The starting design is an 88-residue minibinder set against a dihydropteroate synthase type-2 family protein from Leptospira, possibly a single domain of it. All structures and outcomes here come from computation, and none from experiment.

Target sequence: MIFDPGMGFFLSPDFQVSFEVLRRIQTLREEFSPMMVSVTKKSFLGNALGGLKVDEREIATVIAELYLSIQNVEYIRTHEPKNLKQALGIWNLLRL

Starting design: SDDSVFVLSAEVKAGGGKEVTALVLNVPSDNPEESIENFYELVKEEAEEDDDADVSVDVEVEKSDPKLRRKVEKLVEEFLEELEELEQ

The binder lays its second strand alongside a target strand, pairing the backbones of its A22 and V24 with target T78 and I76. On one side, its first helix covers target I2, M36 and Y75. On the other, its first and third strands face the target helix bearing K85, L88 and N92. Each design below edits the binder and is compared with the incumbent, the best design so far.

## Design 1: D58->T

Following D58->T, predicted affinity decreases relative to the starting design. Binder D58, on the third strand, forms a salt bridge with target K85. Threonine suits a strand but has no charge to offer the lysine, and the variant finds no dependable placement on the target. The lost charge pair is a plausible cause in this setting. The edit is dropped.

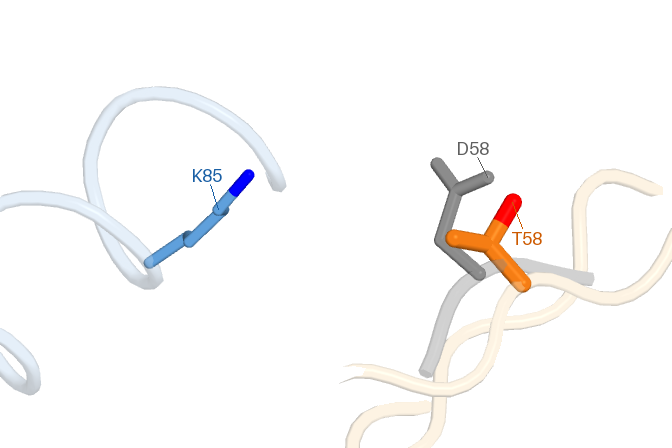
D58->T beside target K85, with the old side chain gray, the new one orange and target residues blue. These views use one predicted model apiece and draw its polar contacts as dashes; the text counts only contacts that most of the models share.

## Design 2: V5->M, E62->F

With V5->M and E62->F, modelled binding improves. Both original residues touch target N92, from the first and third strands respectively. The longer methionine keeps that contact and reaches target R95, while the phenylalanine adds target G89. Glycine has no side chain, so it leaves a shallow spot on a helix that a ring can cover.

The broader coverage apparently outweighs the loss of a hydrogen bond from binder S9 to target K85, though the credit cannot be divided between the edits. This design becomes the incumbent.

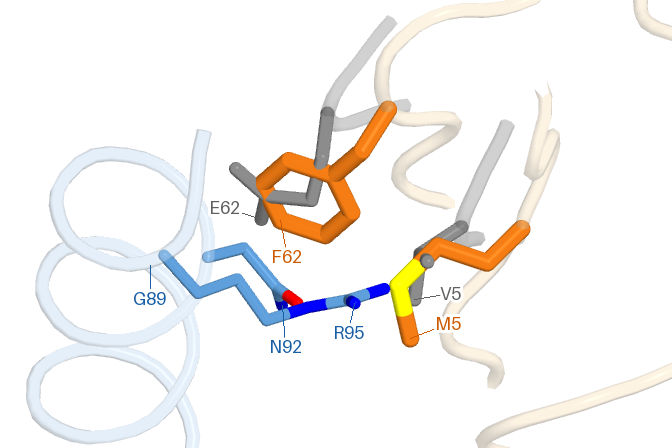
E62->F and V5->M with target G89, N92 and R95.

## Design 3: A22->V, L25->I, N38->L

For A22->V, L25->I and N38->L together, the prediction is that binding deteriorates. In the incumbent's model, binder A22 and L25 on the second strand only graze target I76 and E74, while N38 on the first helix lies against target I2 and Y75. The variant has no well-defined bound position. Adding branched side chains to the pairing strand may disturb its fit, but the helix edit could equally be responsible. None is kept.

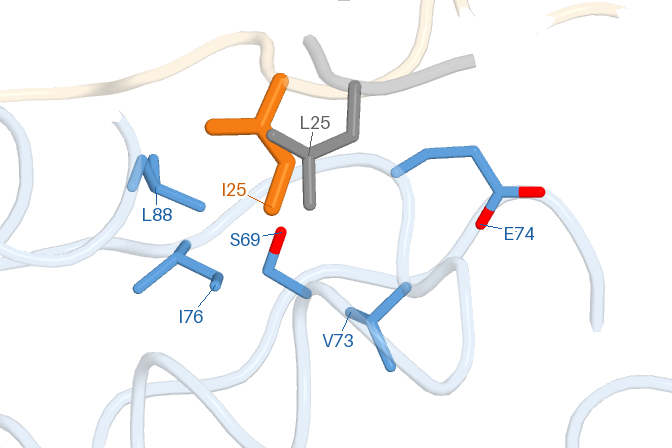
L25->I with target S69, V73, E74, I76 and L88.

## Design 4: F62->I

The F62->I change is predicted to hurt binding. The binder's phenylalanine spans target G89 and N92, and with isoleucine the complex can no longer be modelled reliably. Both residues are hydrophobic, which suggests that the site needs the reach and flat face of the ring. F62 stays.

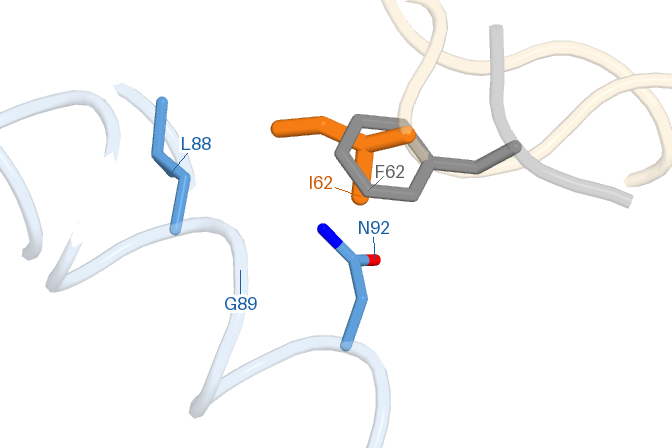
F62->I near target L88, G89 and N92.

## Design 5: K63->R

The binder bearing K63->R performs about like the incumbent in the model. Lysine and arginine both rest against target L96 from the third strand. Each offers a long aliphatic stem and a positive tip, and the exchange brings no new partner. The incumbent stands.

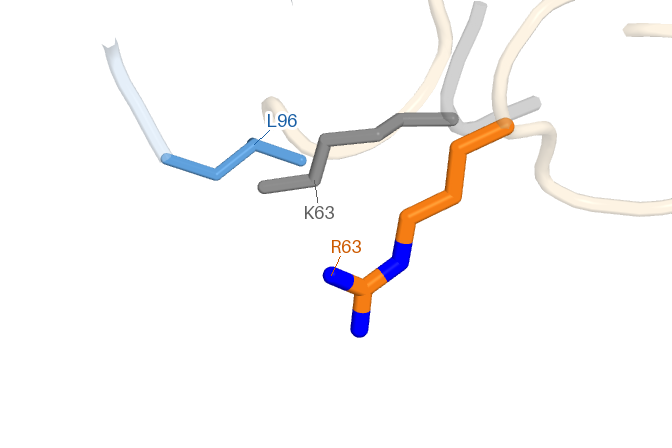
K63->R beside target L96.

## Design 6: L25->V

Computed affinity following L25->V decreases against the incumbent. Binder L25 makes only glancing contact with target E74, yet valine leaves the binder without a convincing pose. So light a contact does not explain the result. Valine is shorter and, like the isoleucine tried earlier, branches next to the backbone, which may suit this end of the strand poorly. The edit is discarded.

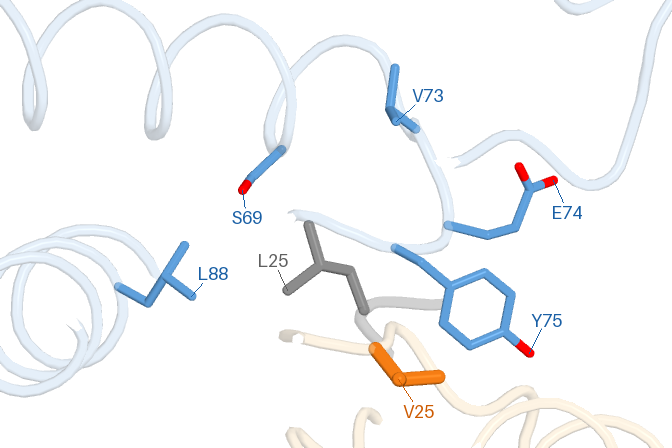
L25->V, laid onto the earlier design's pose, with target S69, V73, E74, Y75 and L88.

## Design 7: S9->A, A22->R, V43->A

With S9->A, A22->R and V43->A, predicted binding weakens sharply. In the incumbent, binder S9 brushes target K85, A22 brushes target I76, and V43 on the first helix has no lasting target contact. No trustworthy complex emerges for the variant. Arginine may be too large for a position where the backbones meet, and trimming V43 may loosen the binder's own fold, but neither effect is isolated. All three edits are dropped.

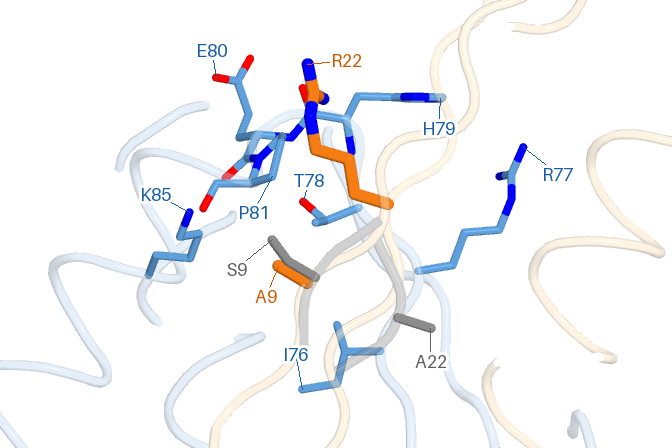
A22->R and S9->A, laid onto the earlier design's pose, with target I76 through P81 and K85.

## Design 8: L25->R, E60->D, K63->R

The takeaway for L25->R, E60->D and K63->R is that modelled binding holds roughly steady. Where leucine skimmed target E74, binder R25 lies along E74 and Y75 and hydrogen-bonds to the tyrosine. On the third strand, D60 comes just within reach of target K85, and R63 keeps target L96. Binder S9 also settles against K85.

Meanwhile, the first helix gives ground: binder S35 loses its backbone hydrogen bond to target Y75, and N38 leaves I2 and Y75. Gains and losses seem to cancel, and the incumbent remains.

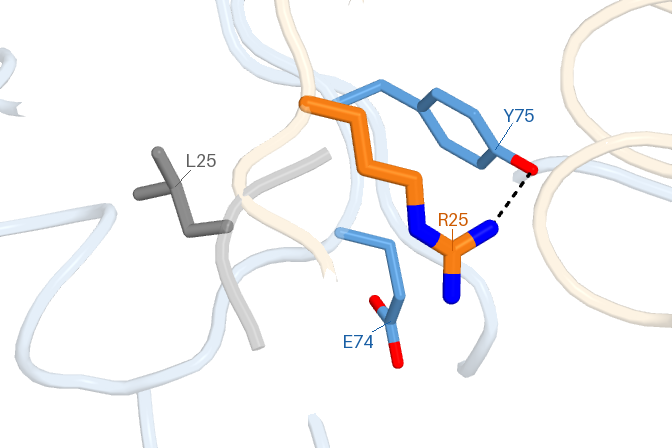
L25->R with target E74 and Y75, the old binder laid onto the new pose.

## Design 9: E11->L, E19->S, L25->S

The combined E11->L, E19->S and L25->S change is expected to hurt binding. Binder S25 gains a hydrogen bond to the backbone of target E74 and touches Y75. However, L11 on the first strand retains little of the glutamate's contact with target P81, and S19 gives up a faint one with target H79. The new bond may not repay the looser fit at that end of the interface. The edits are not retained.

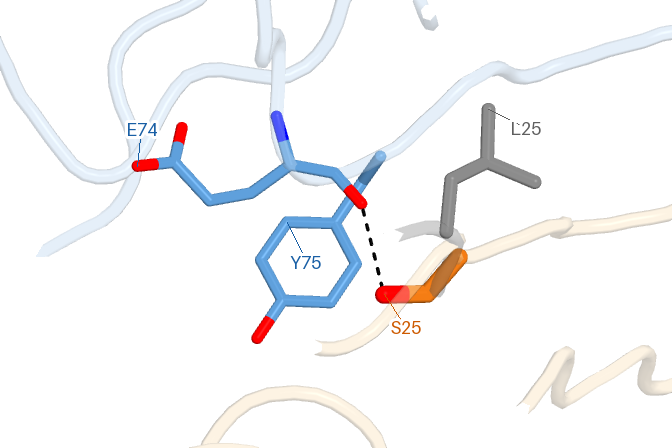
L25->S with target E74 and Y75, the old binder laid onto the new pose.

## Design 10: D3->F, E11->D, L42->P

The binder bearing D3->F, E11->D and L42->P falls far below the incumbent in predicted binding. Binder D3, in a loop, skims target R95, E11 meets target P81, and L42 nestles against target I2, M36 and Y75. The variant cannot be placed with any certainty. Proline is the leading suspect, since it removes the leucine's hydrophobic reach and lacks the backbone NH that a helix needs, although the other edits may contribute. None carries forward.

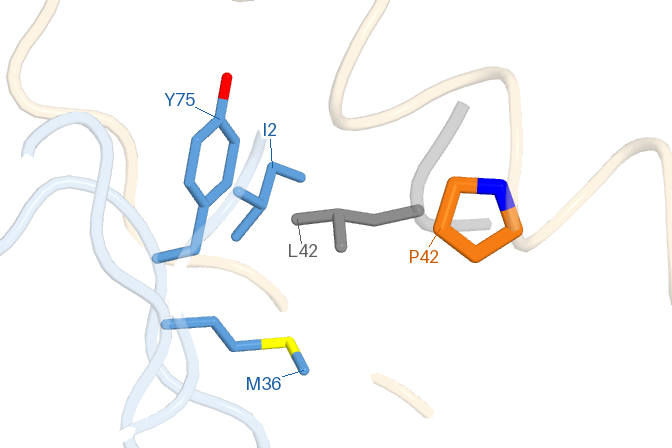
L42->P with target I2, M36 and Y75.

## Design 11: V24->Y, N38->V, L42->Y

After V24->Y, N38->V and L42->Y, computed affinity decreases. In the incumbent, binder V24 lightly touches target E74 and Y75, while N38 and L42 share the patch around target I2 and Y75. The variant's position is unresolved. Tyrosines could crowd both the strand pairing and the helix contact, and valine is a poor helix former, so several explanations remain open. The incumbent is unchanged.

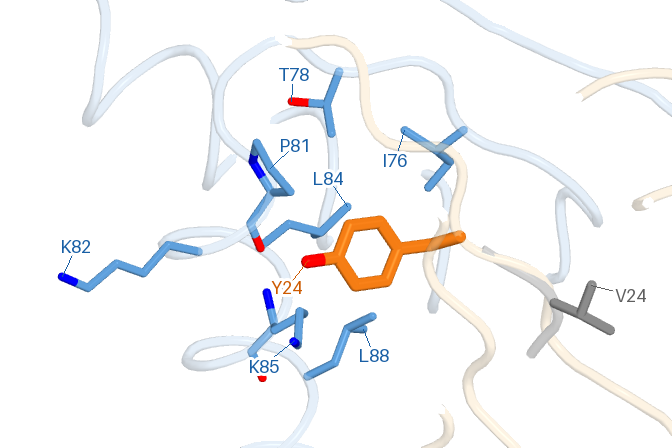
V24->Y, laid onto the earlier design's pose, with target I76, T78, P81, K82, L84, K85 and L88.

## Design 12: T21->I, V24->L, S35->T

With T21->I, V24->L and S35->T, binding is predicted to weaken. Binder T21 lies at the margin of target R77 and T78, V24 near target E74 and Y75, and S35 makes a backbone hydrogen bond to Y75. Each edit adds a little bulk, and the first also removes a hydroxyl. The model settles on no clear arrangement, perhaps because this region has little spare room. These edits are set aside.

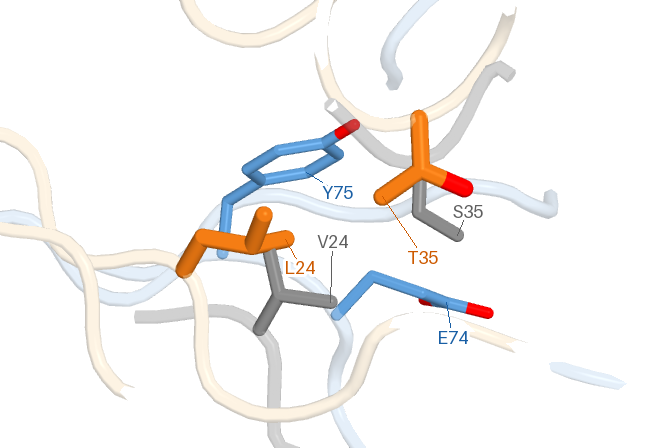
V24->L and S35->T with target E74 and Y75.

## Design 13: L23->F

For L23->F, the prediction is that binding improves. The leucine, midway along the binder's second strand, makes scant contact with target I76, whereas phenylalanine lies against target R77. An aromatic face is a good partner for arginine's long stem and flat, charged tip, which probably accounts for the gain. Because the edit comes alone, the improvement can be assigned to it. This is the new incumbent.

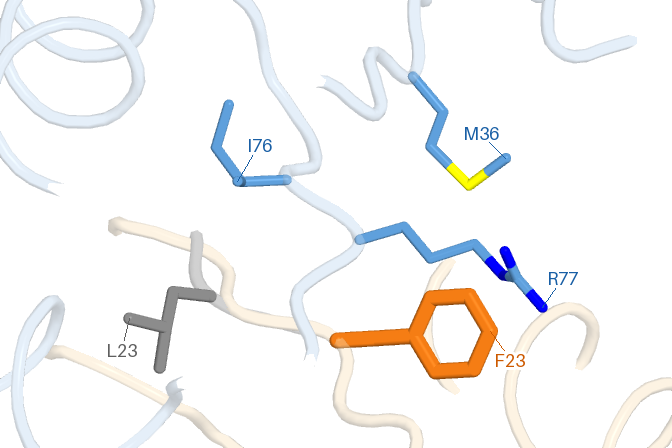
L23->F with target M36, I76 and R77, the old binder laid onto the new pose.

## Design 14: S9->T, L25->R, D50->H

Together, S9->T, L25->R and D50->H help modelled binding. Binder T9 keeps the serine's contact with target K85, and loop position 50 stays clear of the target. Binder L25 now touches target Y75, and arginine adds both a hydrogen bond to it and contact with E74, whose charge it complements. Farther along the strand, binder V20 gains target P81 and T21 hydrogen-bonds to target H79.

Unlike in design 8, R25 arrives without costing the first helix its contacts. It is a likely contributor, though not tested alone. All three edits enter the incumbent.

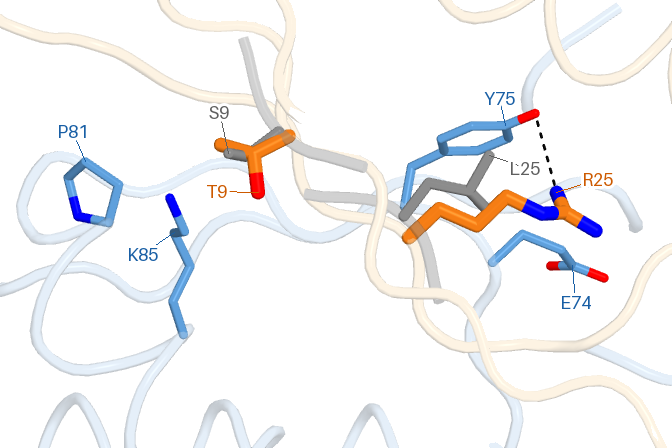
L25->R and S9->T with target E74, Y75, P81 and K85.

## Design 15: D2->N, K63->R, F79->L

The binder bearing D2->N, K63->R and F79->L is predicted to outperform the incumbent. Binder position 2, in a loop, and position 79, in the second helix, have no persistent target contact before or after. R63 meets target L96 just as lysine did, and that edit was neutral alone. The contacts do not explain the gain. The design becomes the incumbent with all three edits.

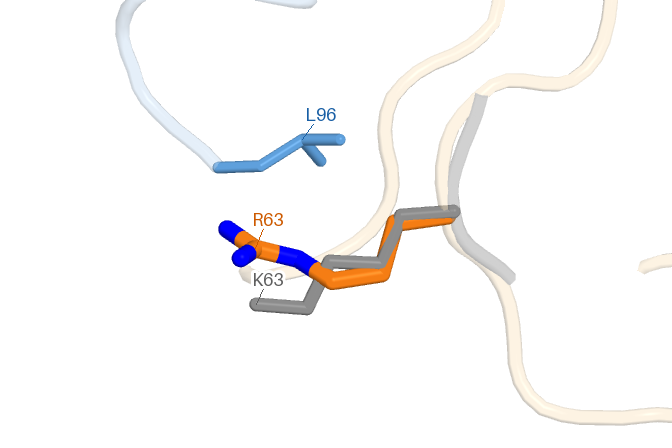
K63->R next to target L96.

## Design 16: S4->N, N26->K, V43->A

Predicted affinity following S4->N, N26->K and V43->A decreases steeply. Binder positions 4 and 43 stay off the target. N26, in the loop after the second strand, sits against target L88 and hydrogen-bonds to N92. Lysine trades these for hydrogen bonds to target N72 and the backbone of S69, and binder R25 gains one to the backbone of E74.

At the same time, binder M5 loses target R95 and L96, and F23 loses its contact with target M36. The new polar bonds appear to be poor compensation for the lost packing. The edits are dropped.

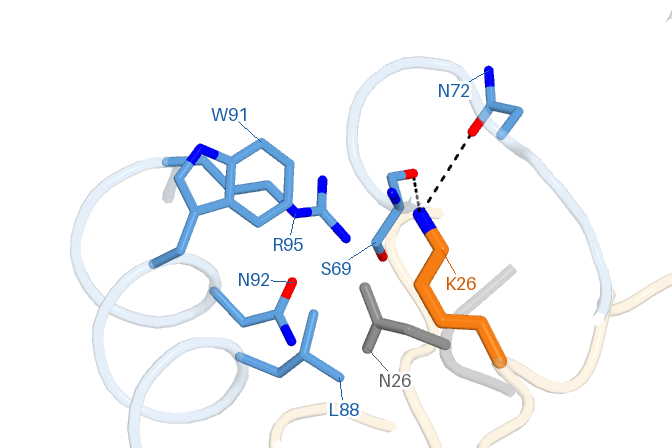
N26->K among target S69, N72, L88, W91, N92 and R95.

## Design 17: N26->K, E60->D

With N26->K and E60->D, computed binding weakens greatly. Binder position 60 stays at the fringe of target K85. K26 again leaves target L88 and N92, this time only skimming S69, N72 and E74. Binder M5 again loses target R95 and L96, and V27 loses target N72.

The lysine is common to both large declines, which suggests that the compact, neutral asparagine helps seat the binder against the target helix. Neither edit is kept.

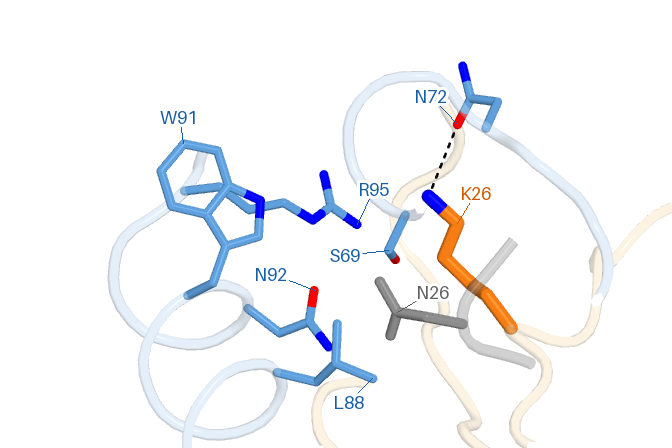
N26->K with target S69, N72, L88, W91, N92 and R95.

## Design 18: S4->N, D58->T, E85->A

For S4->N, D58->T and E85->A, modelled binding holds about steady. Binder position 4 and position 85, on the second helix, remain away from the target. T58 reduces the salt bridge with target K85 to a faint touch, yet the complex persists, unlike in design 1. The interface may now depend less on that charge pair, or the accompanying edits may offset its loss. The incumbent is retained.

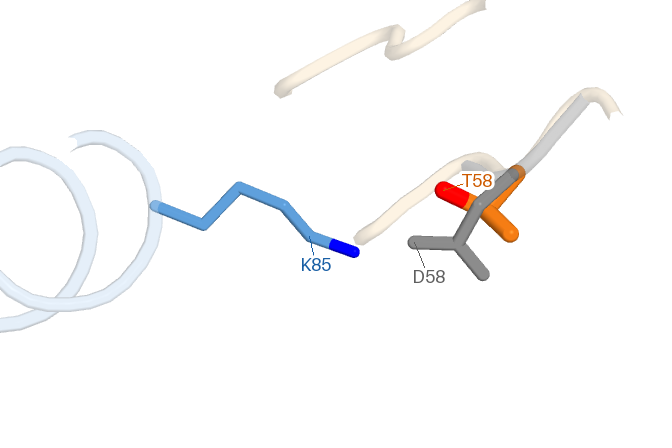
D58->T beside target K85.

## The final design and its target

The best design overall is design 15, which carries D2->N, V5->M, S9->T, L23->F, L25->R, D50->H, E62->F, K63->R and F79->L. Its predicted binding is far better than that of the start, and its interface is modelled with confidence.

Final design: SNDSMFVLTAEVKAGGGKEVTAFVRNVPSDNPEESIENFYELVKEEAEEHDDADVSVDVEVFRSDPKLRRKVEKLVEELLEELEELEQ

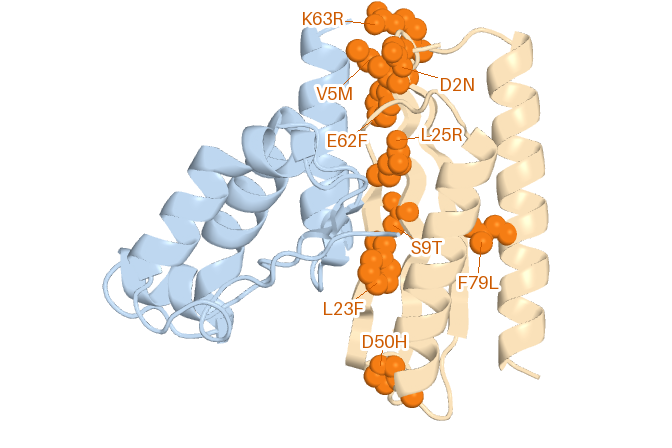
The whole final complex, with the target pale blue, the binder pale orange and side chains that differ from the start as orange spheres.

The predictions favor a binder strand paired with target I76 through H79, with small side chains at binder positions 22 and 24. Along it, they favor an aromatic ring at 23 against target M36 and R77 and, less certainly, arginine at 25 beside target E74 and Y75. An intact binder helix should present L42 to target I2, M36 and Y75.

Against the target helix, the models favor a ring at binder position 62 over G89, asparagine at 26 by L88 and N92, and, tentatively, methionine at 5 reaching R95. Lysine or arginine serves at 63. An acid at 58 complements target K85, though it seems dispensable in the later design.

The predictions argue against valine at binder position 25, isoleucine at 62 and lysine at 26. On the weaker evidence of combined edits, they also discourage extra bulk at 22 or 24, and proline or tyrosine at 42.